Side-chain edits to an antibody Fv directed at the Peptoniphilus protease Prp

The site on ribosomal processing cysteine protease Prp from Peptoniphilus is formed mostly by β-strands, where lysines and glutamates lie among aromatic and other nonpolar side chains. A binder has to cover the nonpolar patches while finding partners for the charges it shields from water. All structures here are computed, and every change in binding is a prediction rather than a measurement.

Target sequence: MISIEIYKKDNLFFGFKSQGHADYSNGEYDIVCAGVSTLTQTLYFYLQDKGITDVEESQKQGYLYYKVKKNIEKPEVQAAFEFMLTGLELLKNNYSKYIKLKIMEVQND

Starting Fv: VH: EVQLLESGPGLVKPSQTLSLTCTVSGGSITDPDYNWSWIRQHPGKGLEWIGYIPTVDITVYNPSLKSRVAMSVDTSKNQFSLTLSSVTAADTAVYYCARVVFLDDGVDIWGQGTLVTVSS VL: DIQMTQSPSSLSASVGDRVTIACRASQSISSYVNWYQQKPGKAPKLLIYAASTLQSGVPSRFSGSGSGTDFTLTISSVRPEDFATYFCQQDSTVPDTFGQGTKVDIK

Computed backbone of the complex, before any changes:
């Protein structure tokens, strides 16, 4: 199973945490893991290419944490998160046993 | 072996602030496999989730408490803390700190629990 | 908030009995249910996560089942050490919520 938490503050997306292994296939190439990894990694690199660099991130095998610290209200930031979330929901709809997806409302502090 | 221990005053007066600290031993509070939580158990009743920390600088609170609750982490002391302001008798409970496995959201380690009584 | 309703609130069983505890969610939560055992004066202990997965070190006489809104914890042959209060918890939707508990007493 892959667990994904997506964080919102004041109705704006700003970060996510992803961890786990889908175990969809009993081999090295798991299409569910590949799909999740593509969506989450694309968000990370897309926002860097757009100059969104005031971020916090941590990554290791089977783990990714990413947070935008400033300018989360920019349309390109929100659109990127919404695009990723739509893709993750499509994966969850097709592979519901392998993906847990939670949207978390975070308090300002 | 990872262990969690709650500490703080056991008696708090109405309208004051309840303050508790959880000390983690045998493991790191920064381990990304885990989230850290406060859960309370009211006398003769069920359990209530207060909030959790998915990372050092993000907190998620139960909406019913969000205006009164704050949680924080001190990585240098391997501790996380809870404050609850403007307490009433309804806040009397056993307070547990907890380790939550991120992958499945199960609470796999509980502190021993500390009773906090709100009384004049 | 998702309400978790346990039934029964209490039951009596003899050693060796099959014990079944139900938990119903107010809306679909897939398989995102955990089960805990709590003995008097002690913290809860995780038994089952993801509705049916047994926590490490938990005896195989415990099992969980269900999906959607209806979940069951079963003790296939109750032991003296199983007399406790049992709680279900949903972790699908914030805030996480617990059932009211089911007390299992020895007859």
């Amino acid at each position: 199973m892959i667990s994904i938490e997506i964080y919102k503050k004041d109705n704006l997306f700003f970060g996510f945490k992803s961890q786990g292994h889908a175990d969809y296939s009993n081999g090295e190439y798991d299409i569910v893991c590949a799909g999740v990894s593509t969506l989450t990694q694309t968000l990370y690199f897309y926002l860097q290419d757009k100059g969104i660099t005031d971020v916090e991130e941590s990554q290791k095998q089977g783990y990714l944490y990413y947070k935008v610290k400033k300018n989360i209200e920019k349309p390109e930031v929100q659109a990127a998160f919404e695009f990723m979330l739509t893709g993750l929901e499509l994966l969850k709809n097709n592979y519901s046993k392998y993906i847990k997806l939670k949207i978390m409302e975070v308090q300002n502090d | 072996e990872v262990q969690l221990l709650e500490s703080g005053p056991g008696l708090v007066k109405p309208s004051q602030t309840l303050s508790l600290t959880c000390t983690v031993s045998g493991g790191s509070i920064t381990d990304p496999d885990y989230n850290w939580s406060w859960i309370r158990q009211h006398p003769g009743k069920g359990l209530e989730w207060i909030g959790y920390i998915p990372t050092v600088d993000i907190t998620v609170y139960n909406p019913s408490l969000k205006s009164r609750v704050a949680m924080s982490v001190d990585t240098s002391k391997n501790q996380f803390s809870l404050t609850l302001s403007s307490v009433t008798a309804a806040d009397t409970a056993v307070y547990y700190c907890a380790r939550v496995v991120f992958l499945d959201d199960g609470v796999d380690i509980w502190g021993q629990g500390t009773l906090v009584t709100v009384s004049s | 908030d998702i309400q978790m309703t346990q039934s029964p609130s209490s039951l009596s069983a003899s050693v060796g009995d099959r014990v079944t505890i139900a938990c119903r969610a107010s809306q679909s939560i897939s398989s995102y249910v955990n089960w805990y055992q709590q003995k008097p004066g002690k913290a809860p202990k995780l038994l089952i996560y993801a509705a049916s997965t047994l926590q490490s070190g938990v005896p195989s006489r415990f099992s969980g089942s269900g999906s959607g809104t209806d979940f069951t914890l079963t003790i296939s042959s109750v032991r003296p050490e199983d007399f406790a209060t049992y709680f279900c918890q949903q972790d699908s939707t914030v805030p996480d919520t617990f059932g009211q508990g089911t007390k299992v007493d020895i007859k």

Numbering is sequential along each chain. Binder residues are labelled VH or VL, and unlabelled residues belong to the target. Each mutant is built on and compared with the incumbent, the best design so far, beginning with the starting Fv.

The interaction made by VL Y32D + VL D91T is predicted to gain strength over the starting Fv. In CDR-L1, VL Y32 lay against K100 and hydrogen-bonded to the I99 backbone, whereas the aspartate forms a salt bridge with K100. In CDR-L3, VL T91 trades a salt bridge to that lysine for a hydrogen bond and keeps the backbone bonds to K100 and K102. The acid has in effect moved, perhaps to a better approach to K100. Both edits are carried forward.

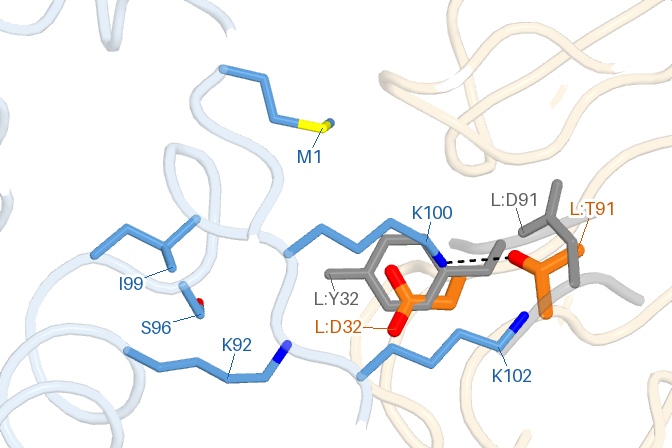
VL Y32D and VL D91T near target I99, K100 and K102, with old side chains gray, new ones orange and target residues blue. Only one of the repeated predictions is pictured each time, with dashes for its possible hydrogen bonds; the discussion ignores those that don't recur across predictions.

VL T91M + VL T93Y yields a far looser predicted binder. VL T91 made hydrogen bonds to K100 and K102, while VL T93 only grazed K102. The mutant cannot be placed reliably on the target, so its contacts are unknown. Two larger side chains may crowd CDR-L3, and neither is kept.

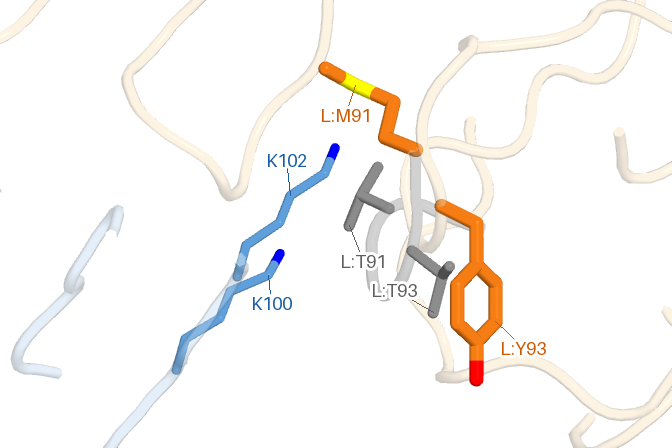
VL T91M and VL T93Y with target K100 and K102.

With VH T55F + VH F102L, the expected result is impaired binding. In CDR-H2, VH F55 rests on Y65 as the threonine did, so its ring finds no new partner. In CDR-H3, VH L102 still covers E5, K17 and Q19 but no longer packs against S3, and VH P32 loses its backbone bond to K17. Either edit could be responsible, and the incumbent stands.

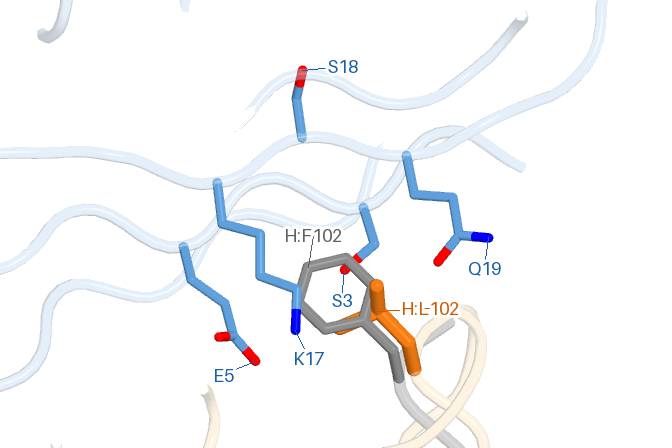
VH F102L with target S3, E5, K17 and Q19.

The interaction made by VH P32L + VH L103S keeps roughly the incumbent's predicted strength. In CDR-H1, VH L32 adds K60 to the proline's contact with Y63 but gives up the backbone bond to K17, which bonds to VH N35 instead. VH 103 is peripheral as either leucine or serine. Gains and losses may cancel, and the edits are not adopted.

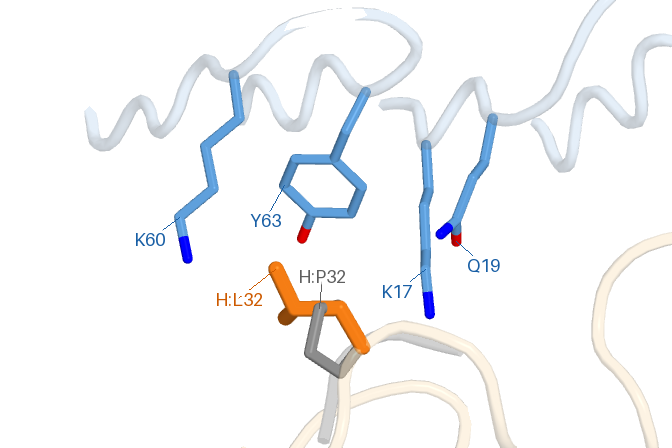
VH P32L with target K17, K60 and Y63.

VH T55D + VH T59R is predicted to yield a tighter binder. VH D55 replaces simple packing on Y65 with a hydrogen bond, a natural pairing of carboxylate and phenol. VH T59 only skimmed V106 and Q107, whereas VH R59 makes a backbone-to-backbone bond with Q107. These polar links may outweigh the lost contact between VH I58 and F14. This mutant becomes the incumbent.

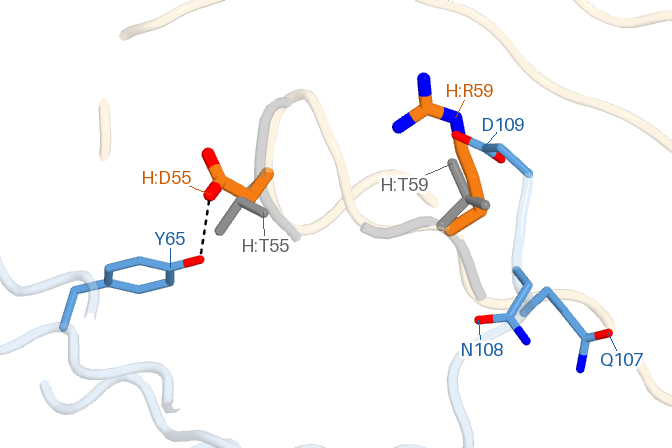
VH T55D and VH T59R with target Y65, Q107 and D109.

VH D55R + VL A50S impairs computed binding. The arginine exchanges the hydrogen bond to Y65 for packing, and adds a salt bridge with E56 and a hydrogen bond to Y63. VL S50, in CDR-L2, just reaches M1, where alanine had no steady contact. These apparently favorable contacts do not explain the decline, and both edits are dropped.

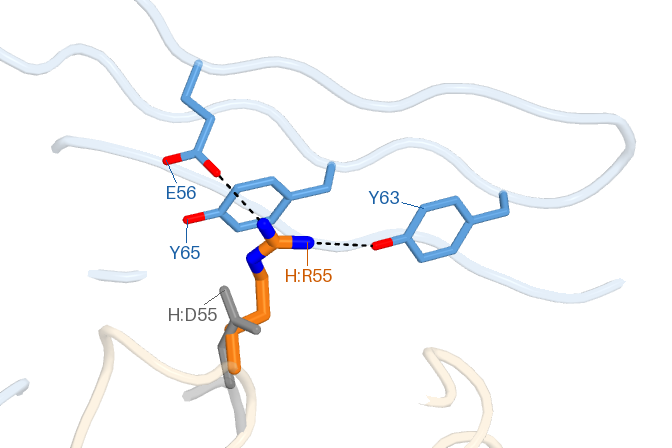
VH D55R with target E56, Y63 and Y65.

The interaction made by VH I29V + VL T91D is predicted to lose much of the incumbent's strength. VH 29 has no lasting target contact in either form. VL D91 recovers its salt bridge with K100, but VL D32 and VH D105 already serve that lysine, so a third carboxylate may bring mostly repulsion. CDR-H2 also shifts, with VH P54 leaving Y7, and the valine cannot be excluded as a cause. Neither edit is retained.

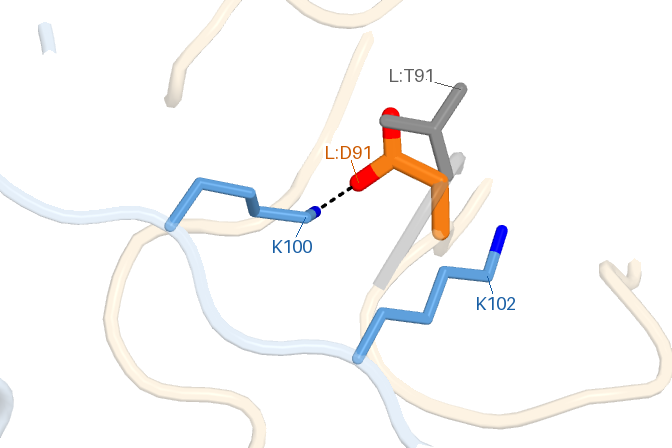
VL T91D with target K100 and K102.

VL S30K + VL V94I yields a looser binder in the model. VL K30 lies against K92, which the serine hardly reached, and VL I94 adds K102 to the valine's packing on M104. Placing one lysine beside another may cost more than the added contact returns, though the isoleucine could also fit poorly. The incumbent is unchanged.

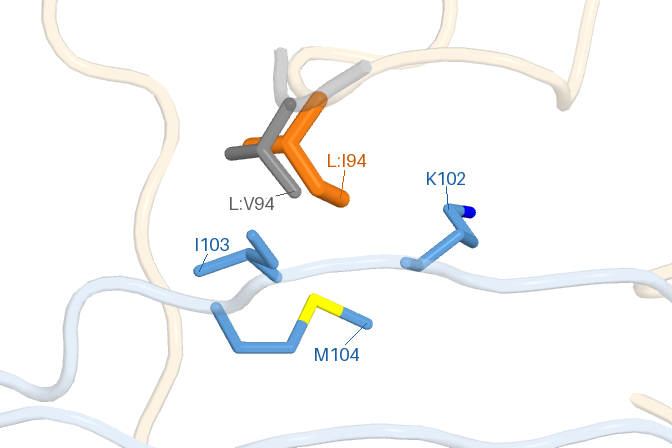
VL V94I with target K102 and M104.

With VH D105R + VL T91A, the prediction is severe impairment. VH D105, although close to the like charge of E5, bridged both K100 and K102, and VL T91 hydrogen-bonded to the same pair. No dependable bound structure emerges for the mutant. Presenting a cation to two lysines while removing a hydroxyl partner is a plausible cause, and the edits are discarded.

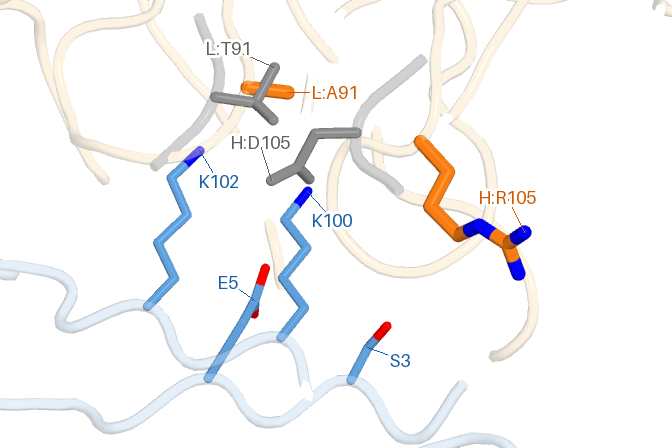
VH D105R and VL T91A with target E5, K100 and K102.

The interaction made by VH R59K + VH F102N is expected to be weaker than the incumbent's. VH K59 preserves the backbone bond to Q107 and adds a salt bridge with D109. VH N102 hydrogen-bonds to Q19 but gives up the ring's packing on S3, E5 and K17. VH P32 also leaves K17 and Y63, and VH D55 loses its bond to Y65. These scattered losses may outweigh the new polar contacts, and the mutant is set aside.

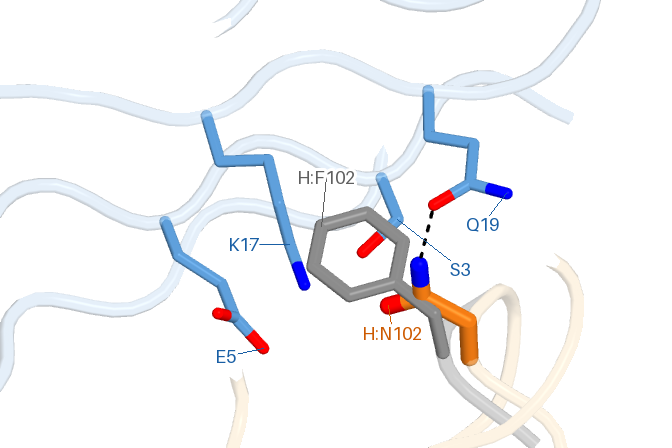
VH F102N with target S3, E5, K17 and Q19.

VH R59D + VL S30Y yields a binder predicted to be about equivalent to the incumbent. VH D59 keeps the backbone bond to Q107 despite the reversed charge, and adds a hydrogen bond to N108. VL Y30 reaches further than serine, lying on K92 and S96 and bonding to N93. The added contacts bring no evident net benefit, so the incumbent stays.

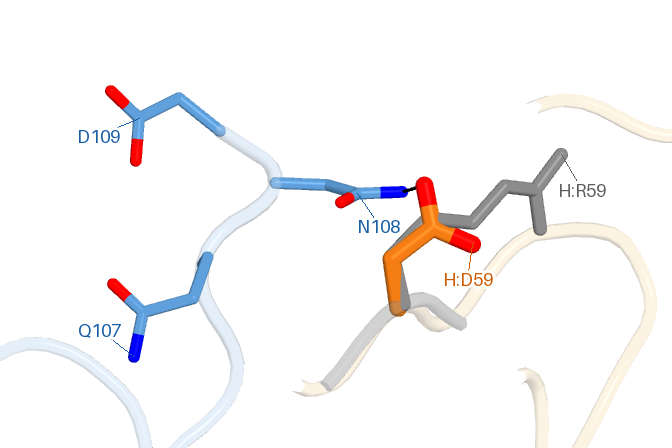
VH R59D with target Q107, N108 and D109.

The binder is changed by VH D55Q + VH D57N + VH Y61N + VL S30D, and predicted binding is impaired. VH Q55 packs on Y65 without the aspartate's hydrogen bond. VH N57 turns an unfavorable approach to E56 into a hydrogen bond, but has only a backbone bond to K67 in place of a salt bridge. VH N61 bonds to Q107 where tyrosine packed, and VL D30 pairs with K92. The cost cannot be assigned among the four, and none is kept.

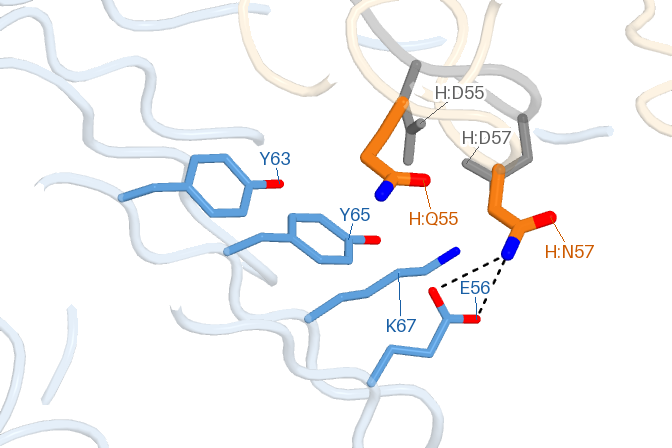
VH D55Q and VH D57N with target E56, Y65 and K67.

The interaction made by VH D57K + VH L103F loses predicted strength against the incumbent. VH K57 removes the like-charge approach to E56 but scarcely reaches it, and forfeits the salt bridge with K67. VH F103 finds H21 in place of the leucine's glancing contacts, while VH D55 loses its bond to Y65. The new ring contact may not repay the disturbance to CDR-H2, and the edits are dropped.

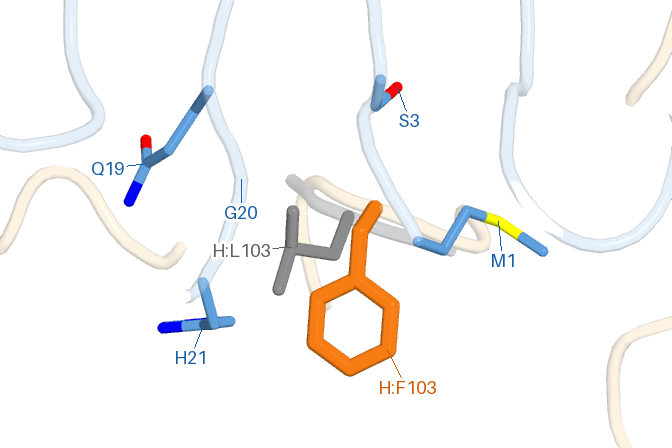
VH L103F with target M1, Q19 and H21.

VH Y61W + VH F102I is predicted to yield a much looser binder. VH W61 and VH I102 both make only marginal contact, where the old rings packed on Q107 and across S3, E5, K17 and Q19, respectively. CDR-H1 loses its contacts with K17, Q19 and Y63 as well. The β-branched isoleucine may seat CDR-H3 poorly, though the tryptophan could contribute. The incumbent is retained.

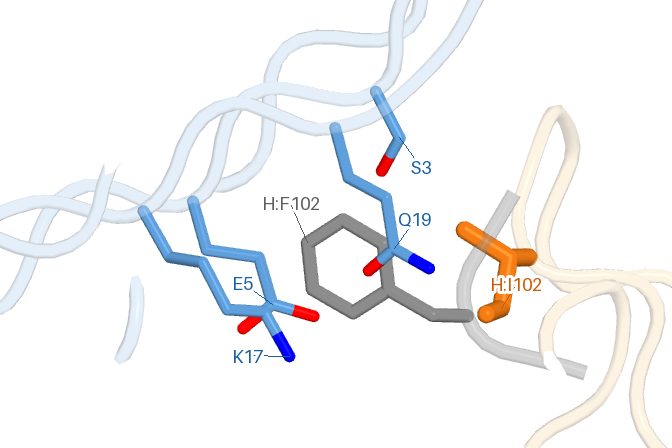
VH F102I with target S3, E5, K17 and Q19.

VH P54N + VH V56K enhances computed binding. VH N54 largely gives up the proline's packing on Y7, while VH K56 lies on Y65, where valine had no steady contact. VH I58 regains F14, and VH R59 packs on D109. VH D55 loses its bond to Y65, and VH D57 leaves both E56 and K67, so those links appear dispensable here. Removing proline may let CDR-H2 settle differently. Both edits pass into the incumbent.

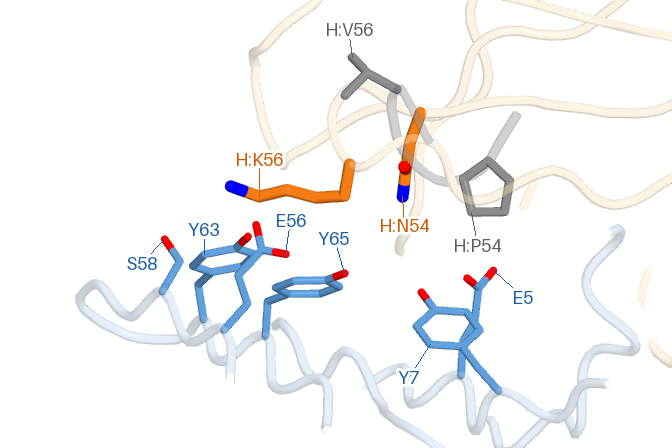
VH P54N and VH V56K with target Y7, E56 and Y65.

The interaction made by VH P32S + VH D33N + VH G106S + VH V107A is predicted to gain strength. VH S32 keeps the proline's contacts with K17 and Y63 and adds a hydrogen bond to K60, which its hydroxyl is well suited to accept. VH N33 retains the bond to Q19 without a charge, and framework residue VH K66 packs on Q107. VH 106 and VH 107 have no steady target contact before or after, so any effect of theirs is probably indirect. All four are carried forward, their separate contributions unknown.

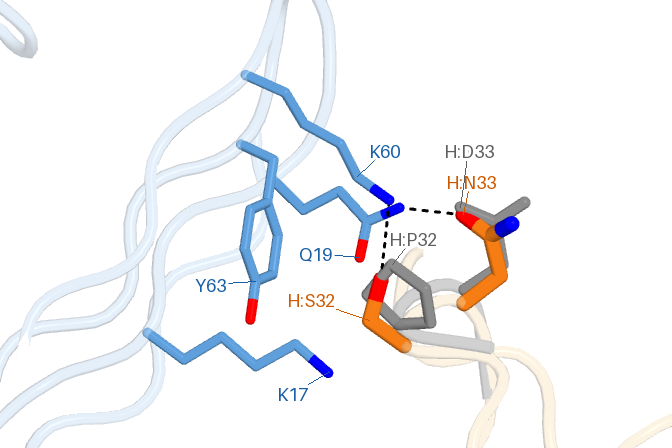
VH P32S and VH D33N with target K17, Q19, K60 and Y63.

VH I58T + VH R59E + VH D104G + VL D32N yields a looser predicted binder. VH T58 holds Y7 and V106 but loses F14. VH E59 keeps the backbone bond to Q107 but sets a like charge beside D109, where arginine had a salt bridge. VL N32 still packs on K100 but cannot pair with its charge. VH G104 adds a backbone bond to S3 as VH F102 loses one. The lost nonpolar contact and ion pairs could each contribute, and no edit is kept.

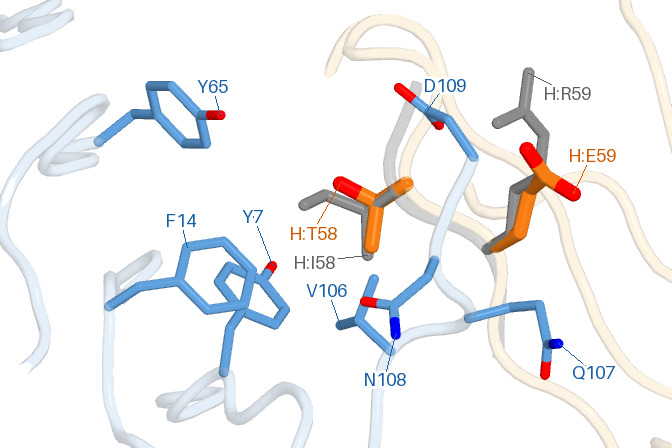
VH I58T and VH R59E with target Y7, F14, V106 and D109.

With VH Y52V + VH F102S, there is essentially no net effect on predicted binding. VH V52 loses the tyrosine's hydrogen bond to E5 and most of its contact with M104, and VH S102 keeps only the backbone bond to S3. Elsewhere, VH N54 bonds to Y7 and VH D55 pairs with K17, while VH N33 and VH R59 lose their links to Q19 and D109. The contacts do not readily explain how two rings can be removed so cheaply. The incumbent stands.

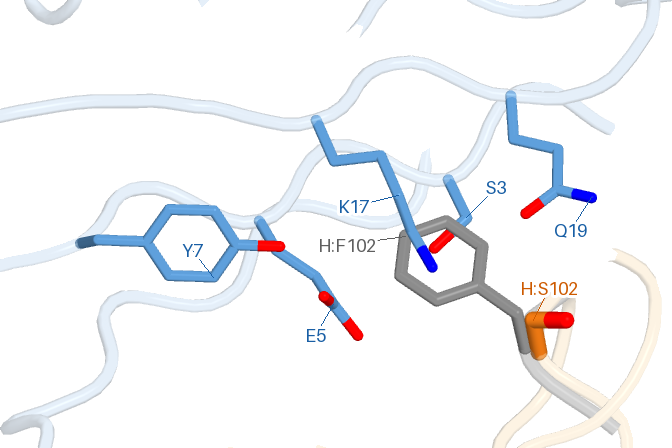
VH F102S with target S3, E5, K17 and Q19.

The best design overall carries VH P32S + D33N + P54N + T55D + V56K + T59R + G106S + V107A and VL Y32D + D91T. It is predicted to bind far better than the starting Fv, and its interface is modelled with confidence.

Final Fv: VH: EVQLLESGPGLVKPSQTLSLTCTVSGGSITDSNYNWSWIRQHPGKGLEWIGYINDKDIRVYNPSLKSRVAMSVDTSKNQFSLTLSSVTAADTAVYYCARVVFLDDSADIWGQGTLVTVSS VL: DIQMTQSPSSLSASVGDRVTIACRASQSISSDVNWYQQKPGKAPKLLIYAASTLQSGVPSRFSGSGSGTDFTLTISSVRPEDFATYFCQQTSTVPDTFGQGTKVDIK

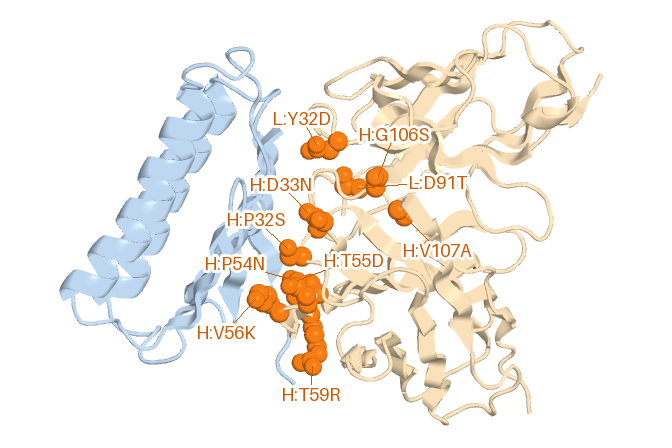
The final complex, with the target pale blue, the binder pale orange and side chains that differ from the start as orange spheres.

Because the edits come in groups, the preferences at single positions are inferences. At K100 and K102, the predictions favor aspartates at VH 105 and VL 32 with a neutral threonine at VL 91. On the nonpolar patches, they favor VH I58 against Y7, F14 and V106, the valines at VH 60 and VL 94 against M104, and VH K56 along Y65. Small, uncharged polar residues at VH 32 and VH 33 suit K60 and Q19. VH 59 holds Q107 through its backbone, with arginine also pairing with D109, although a mutant with aspartate there does about as well. Phenylalanine at VH 102 covers S3, E5, K17 and Q19. Mutants with leucine, asparagine or isoleucine in its place fare worse, but serine together with VH Y52V is tolerated, so the ring is not indispensable.

The predictions argue most strongly against mutants that put a positive charge at VH 105, add bulk at VL 91 and VL 93, restore the acid at VL 91 alongside VL D32, or combine VH I102 with VH W61. They also give little reason to expect that an extra salt bridge or contact at the rim will by itself tighten binding.